The surface we are looking at belongs to CutA, a bacterial divalent-cation tolerance protein. It is made of two stretches of helix, the loops beside them and a little strand, and it mixes charged side chains, greasy patches and exposed backbone. The binder that covered it was a nanobody of 116 residues. The structures were all modelled, and every effect on binding that I report came from a computed interface score, with no experiment behind it.

Here is the target: MNDPLLVLTTYPDQEGAERLAAELVRARLAACVNVLPAVRSFYLWEGRENSGTEHQLFIKTRDALYPQVESAILDAHPYELPEIIATTISRGLPGYLNWIESSTS

And here is the starting nanobody: EVQLVESGGGLVQAGGSLRLSCAASGSTISSTRTGWYRQAPGKQRVVVASISKKGRTYYSNSVKGRFTISRDNAKNTVYLQMNSLKPEDTAVYYCWLRDSDHENYWGQGTQVTVSS

The two are predicted to dock like this:
């Protein structure tokens, strides 16, 4: 079976983040998406300090669906290089992990 | 090969307006996400506005209410109407396209200078 996967991405505004979350669930690319309150991002770009406000999404899905999740994020995202990273969910409540699998396709 | 050709930049007084155009070839804008970025001297290139293949728009907070992105699918051209221009809008404006394979393409840029 596919490993459960947590995909992290950000989005520049709340309404767009919620729209992306709903689209992922509706398409059965994610079982659940959390949209968190605004976060502050800090980084260097071409040697200069930058910061900004973004909205964090936690996307609960399956490893086999990652390419489709990535594609959906890229289709919706206004940034050239959006943050899209993933980590394996190594442990979880068995019923919840089973629900992730049954709720995605 | 995807090519993006910008036009419409120039020198304008504060409070004025400009309209930028980006003619695309090698890709159909109705099936892509297209938009405008700008780069002020010494700053990173940042998104200004974009329009999805379905026509949904995004605007950065600094331009919301003053700038309008639009497109003409028959001419394969995307536009940026810039109203109520401020000196802070001075930058090189770049047309951007993400195609259906999620490859990014850039125009050469057009200078916009807003004098006080």

Numbering runs sequentially along each chain, without an antibody scheme. At the start, the binder's CDR1 met the target at D75 to H77, CDR2 lay near P12, R19 and P78, and CDR3 reached from S71 to E80. Framework residues Y37, V47 and W106 also met the target's P78 to E80 loop. A script chose the substitutions, which always refer to the binder, and each design was built on and compared with the best so far, which I'll call the baseline.

We begin in CDR2 with S50->D + R56->L, which came out far behind in the prediction. S50 had grazed the target's P78, and R56 had leaned on its R19, two positive charges close together. The variant had no reliable docked position, so its contacts can't be read. A carboxylate beside a proline ring may have been costly, but I can't separate the two substitutions.

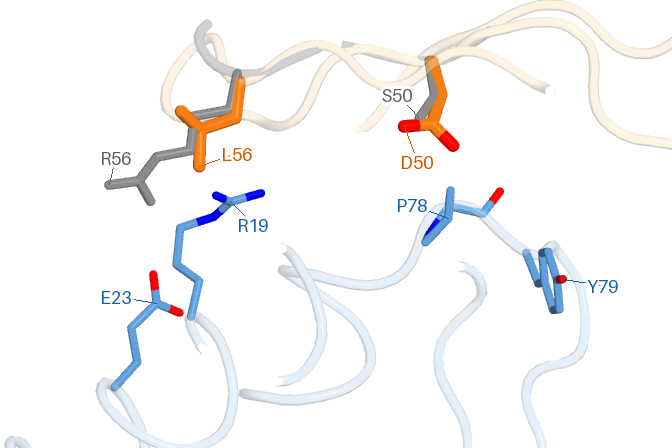
S50->D + R56->L laid onto the earlier pose near R19, E23, P78 and Y79, with old side chains gray, new ones orange and target residues blue. In every panel, a dashed line is a polar contact in that particular model; some don't hold up in repeat predictions, and the text doesn't count them.

In CDR3, W96->N + N104->R was far inferior by the score. W96 had rested against the target's P78, Y79 and E80, whereas the small, polar asparagine held no lasting contact. R104 hydrogen-bonded to the backbone of Y79 and E80, and the binder's R45 formed a salt bridge with E80, but Y37, H102 and W106 each lost a hydrogen bond. The new polar contacts probably couldn't replace a broad aromatic face and the bonds around it.

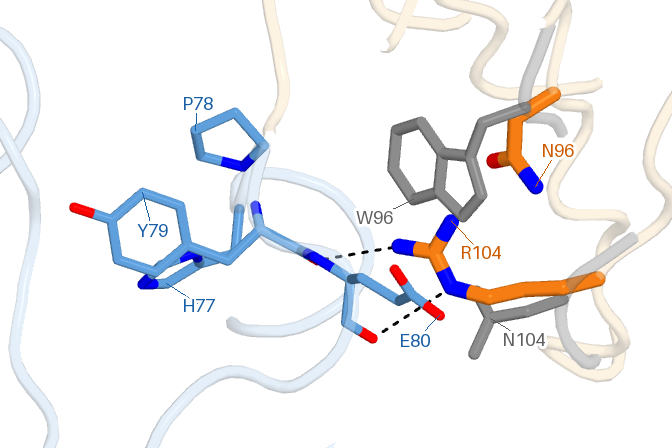
W96->N + N104->R beside the target's H77, P78, Y79 and E80.

R56->W, on its own, came out ahead in the prediction. Tryptophan still lay against the target's R19, but without the like charge, and an indole is a good partner for an arginine side chain. Nearby, the binder's K54 gained a salt bridge with E23, the T57 backbone hydrogen-bonded to R19, and Y58 reached D13. Removing the repulsion seems to have let CDR2 settle in. This became the baseline.

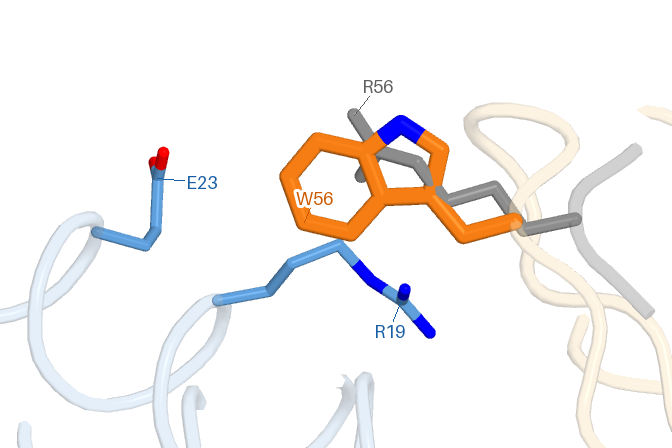
R56->W with the target's R19 and E23.

With S52->N + N104->Y, the score hardly moved. N52 only brushed the target's D75 and A76, while Y104 made fuller contact with E80 than the asparagine had. The binder's K64 picked up a salt bridge with D13, but R98 lost its hydrogen bonds to the backbone of L74 and H77. Gains and losses may have cancelled, and the baseline stayed.

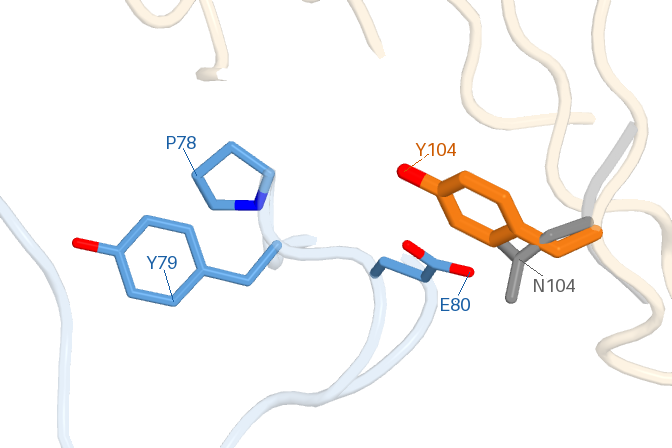
N104->Y near the target's P78, Y79 and E80.

H102->Y, in CDR3, finished level with the baseline. Like histidine, tyrosine hydrogen-bonded to the target's S71 and D75 and sat against S71 and L74. Either ring with a polar group could apparently do this job, and histidine was kept.

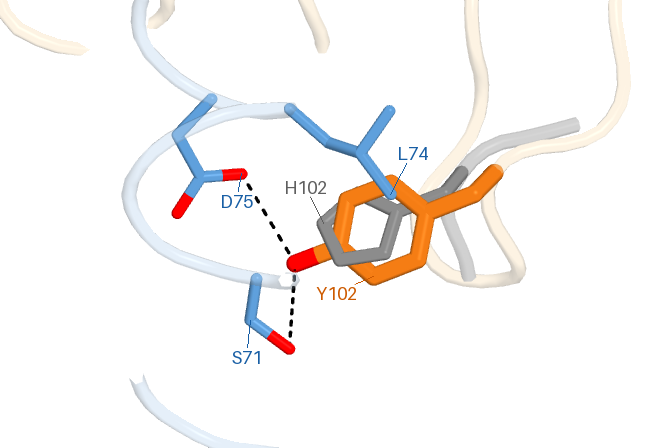
H102->Y against the target's S71, L74 and D75.

Next, K54->R + T57->L + Y58->N + R98->K fell far behind in the prediction, and the model couldn't place it with confidence. Consider what those residues had been doing. K54 paired with the target's E23, the T57 backbone bonded to R19, Y58 covered P12, D13 and P78, and R98 bonded to the backbone of L74, H77, Y79 and E80. Lysine keeps arginine's charge but lacks its wide fan of hydrogen-bond donors. That could have mattered, though any of the four changes might have contributed.

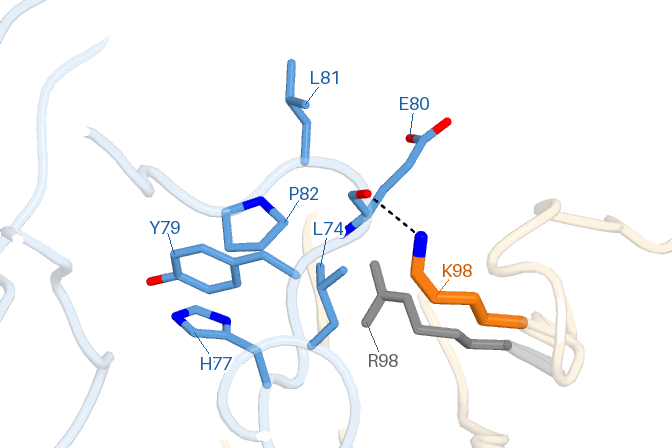
R98->K beside the target's L74, H77 and Y79 to P82.

T32->S, in CDR1, made no real difference to the score. Neither side chain stayed in touch with the target, so dropping a methyl group had little to disturb. The baseline was unchanged.

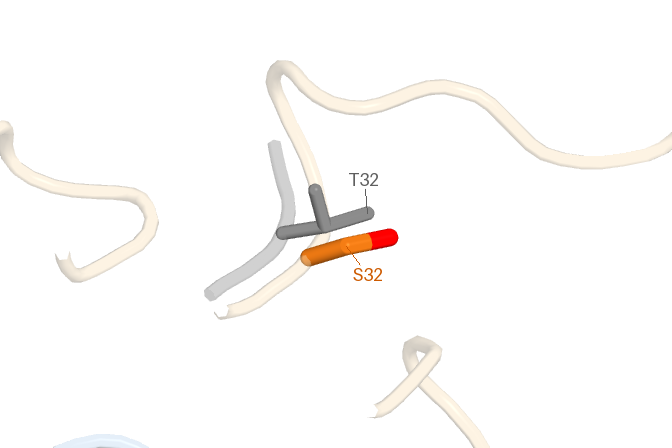
T32->S, with no target residue close enough to be drawn.

The prediction for T28->S + E103->T was about even with the baseline. These positions, in CDR1 and CDR3, had no persistent target contact before or after. The backbone hydrogen bond from the binder's T57 to the target's R19 disappeared without evident cost. Neither substitution was carried forward.

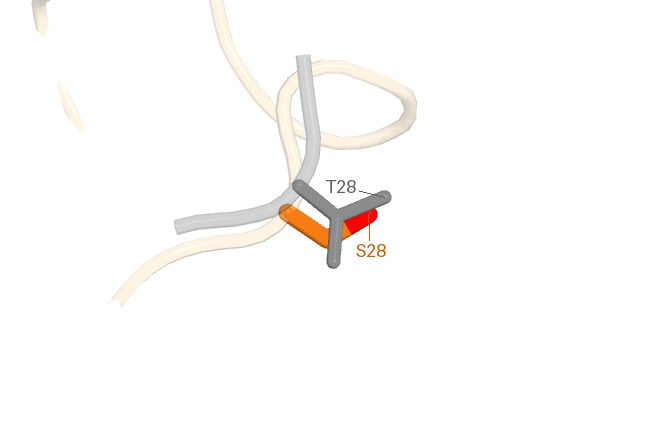
T28->S, with no target residue within drawing range.

Back in CDR2, T57->W was inferior by the score. Threonine had bonded to the target's R19 through its backbone, and tryptophan only skimmed that residue. Since we just saw the same bond vanish harmlessly, its loss is an incomplete explanation. Perhaps the compact, branched threonine helped hold the local shape, while the large ring found nothing useful to cover.

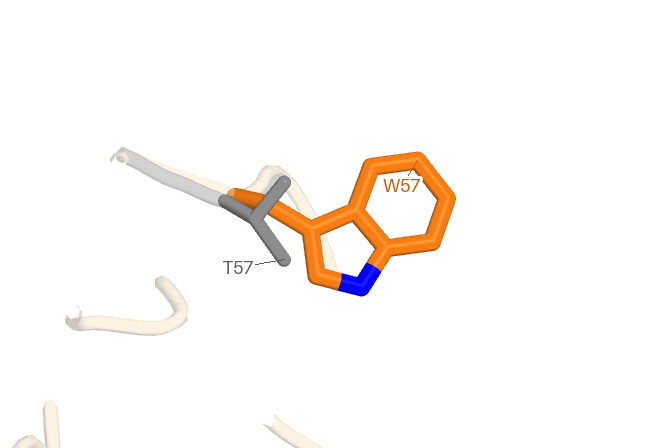
T57->W, with no target residue near enough to appear.

S31->I + T32->S + S52->N + K53->R came out ahead in the prediction. The two CDR1 positions remained clear of the target. In CDR2, where S52 had hardly reached the target's D75, N52 now lay against it and hydrogen-bonded to its backbone. R53 kept the salt bridge that lysine had made with D75, and the binder's K64 gained one with D13. It is tempting to credit N52, but it had made no such bond when paired with Y104, so the gain belongs to the set. All four entered the baseline.

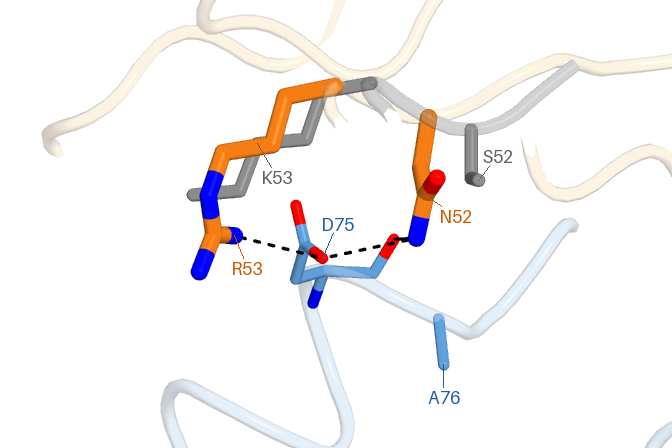
S52->N + K53->R next to the target's D75 and A76.

By the score, T57->S + Y58->H was inferior. S57 gave up the backbone bond to the target's R19. H58 still met P12 and P78 and now hydrogen-bonded to D13, but the binder's K64 lost its salt bridge to that aspartate. Extra contacts from the framework's Q44 to the target's W45 and R48 weren't enough to compensate. The smaller ring may have covered the prolines less well, or serine may have supported CDR2 less well than threonine.

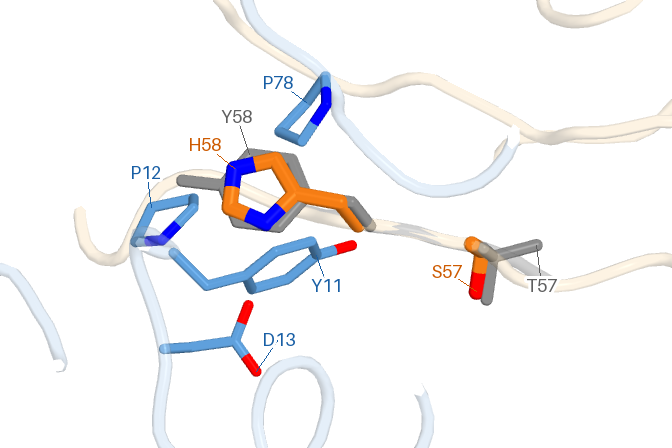
T57->S + Y58->H near the target's Y11, P12, D13 and P78.

S50->Y + N52->Y + W56->F + Y58->I landed far behind in the prediction, with no trustworthy pose. In the baseline, S50 just reached the target's P78, N52 bonded to D75, W56 spread across R19, E23 and A76, and Y58 lay on P12, D13 and P78. I suspect that enlarging two small residues while shrinking two aromatics spoiled the fit of CDR2, but there were no dependable contacts to check that against.

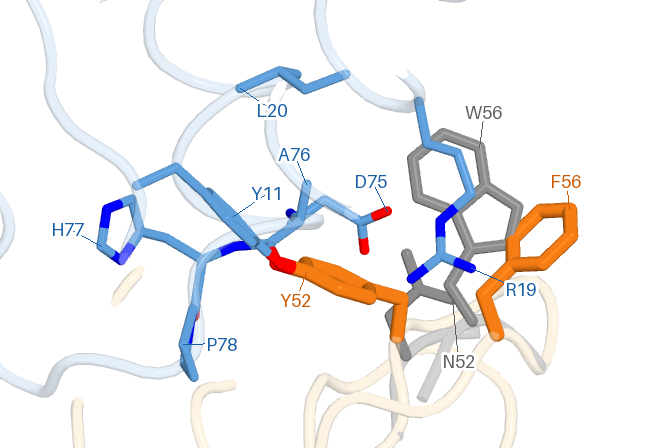
N52->Y + W56->F laid onto the earlier pose, near the target's R19, L20 and D75 to P78.

The single substitution R98->S came out behind in the prediction. Arginine had rested on the target's L74 and bonded to the backbone of L74, H77, Y79 and E80, and serine kept none of this. Backbone carbonyls are often left exposed where a helix ends, and a long, positive side chain can reach several at once. The binder's R33 shifted toward L74 and bonded to it, at the expense of its own bonds to D75 and A76.

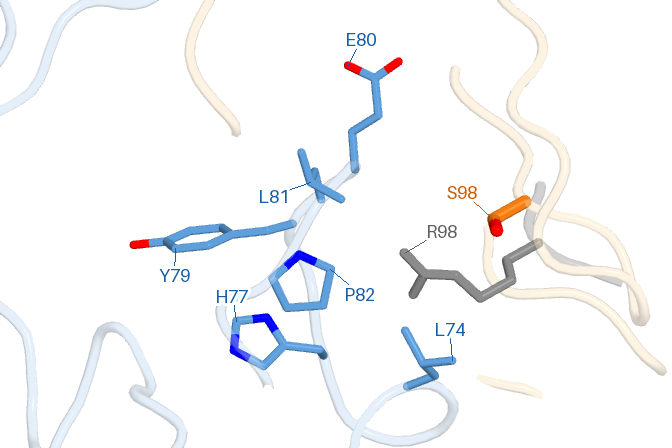
R98->S facing the target's L74, H77 and Y79 to P82.

W56->Y + T57->R + R98->Q + N104->H proved far inferior by the score, and no convincing complex emerged. It altered the ring lying on the target's R19, the neighbour bonded to R19, the arginine holding the loop backbone and a residue grazing E80. Glutamine is shorter than arginine and uncharged, so it may have fallen short as serine did, although it can't be blamed alone.

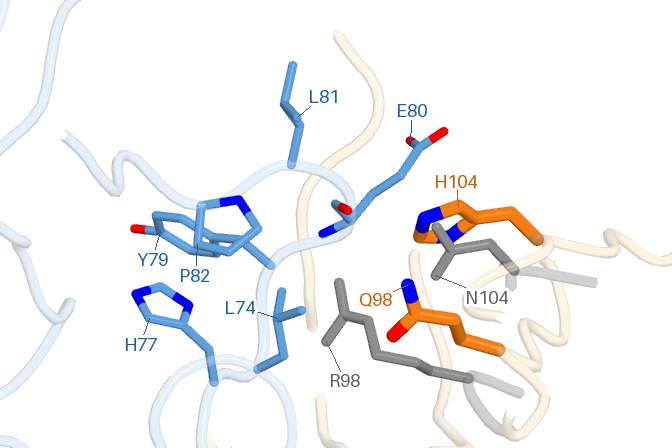
R98->Q + N104->H beside the target's L74, H77 and Y79 to P82.

In CDR1, T28->Y + R33->I came out far ahead in the prediction. Position 28 had no stable contact either way. R33 had hydrogen-bonded to the backbone of the target's D75, A76 and H77, and isoleucine simply nestled against all three. The binder's S50 closed onto P78, and its Q44 gained contacts with W45 and R48. So a design could give up three backbone partners and still gain. A compact hydrophobic side chain plausibly fitted better here and avoided the cost of burying a charge, though I33 was never tested without Y28. Both joined the baseline.

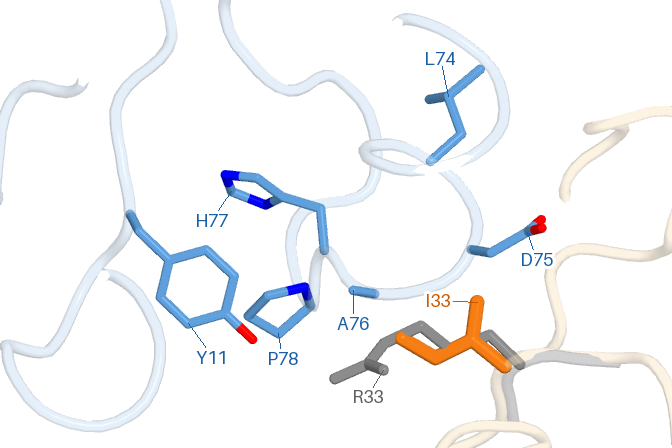
R33->I against the target's L74 to P78, with Y11 also drawn.

The score for K54->T + R98->S was far inferior. K54 had formed a salt bridge with the target's E23, albeit close to the positive R26, and R98 had bonded to the backbone of L74, H77 and Y79. Neither replacement held on to the target, and the binder's H102 lost its contact with S71 and its bond to D75. The drop exceeded that for R98->S alone, perhaps because the salt bridge went too, or because R33 was no longer there to step in.

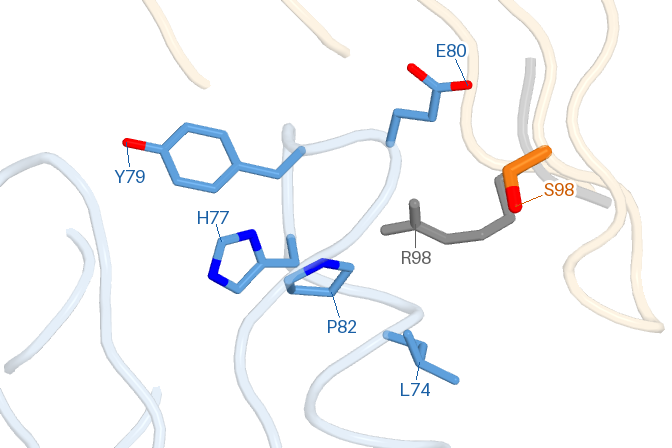
R98->S near the target's L74, H77, Y79, E80 and P82.

S50->W ended up far behind in the prediction. Serine had touched only the target's P78, while tryptophan touched A76, H77 and P78. But look at its neighbours on the binder: I33 came off H77, V47 off Y79 and Q44 off R48. The big ring seems to have acted as a wedge, making its own contacts by displacing others.

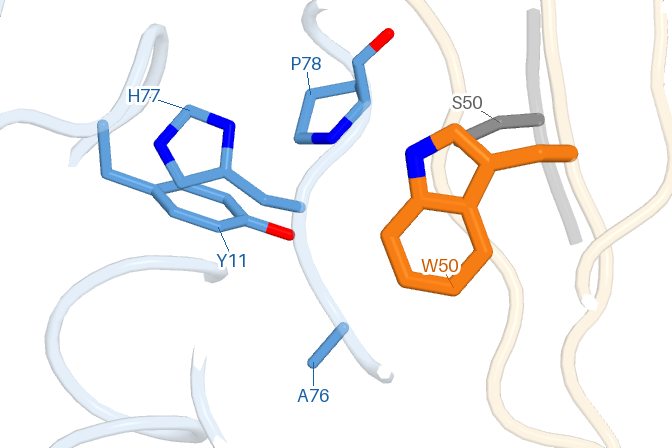
S50->W beside the target's Y11, A76, H77 and P78.

The best design overall therefore carried T28->Y + S31->I + T32->S + R33->I + S52->N + K53->R + R56->W. It came out far ahead of the start in the prediction, with a confidently modelled interface.

Its sequence was: EVQLVESGGGLVQAGGSLRLSCAASGSYISISITGWYRQAPGKQRVVVASINRKGWTYYSNSVKGRFTISRDNAKNTVYLQMNSLKPEDTAVYYCWLRDSDHENYWGQGTQVTVSS

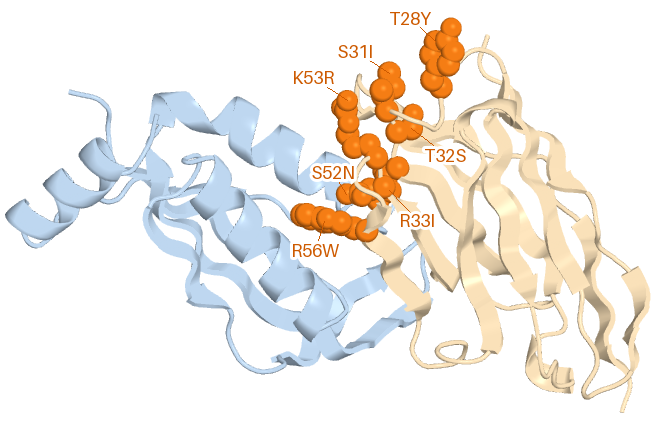
The whole final complex, with the target pale blue, the binder pale orange and the side chains that differ from the start as orange spheres.

So what does this target want? The predictions favored a close fit along its L74 to E80 stretch. On the binder, that meant arginine at 98 to reach the backbone, histidine or tyrosine at 102 for S71 and D75, and a small residue at 50 beside P78. In the company of other substitutions, they also favored isoleucine at 33 against D75 to H77 and asparagine at 52 by D75. W96 and the framework's Y37, V47 and W106 completed the cover of that loop.

Around the target's R19 and E23, the predictions favored tryptophan at binder position 56, and the best design kept lysine at 54 for the salt bridge, threonine at 57 and tyrosine at 58 over the two prolines. Conservative changes away from the interface did little. What the predictions argued against was a positive charge facing R19, bulk at 50 or 57, a shortened side chain at 98, and designs that traded away the broad rings at 58 or 96.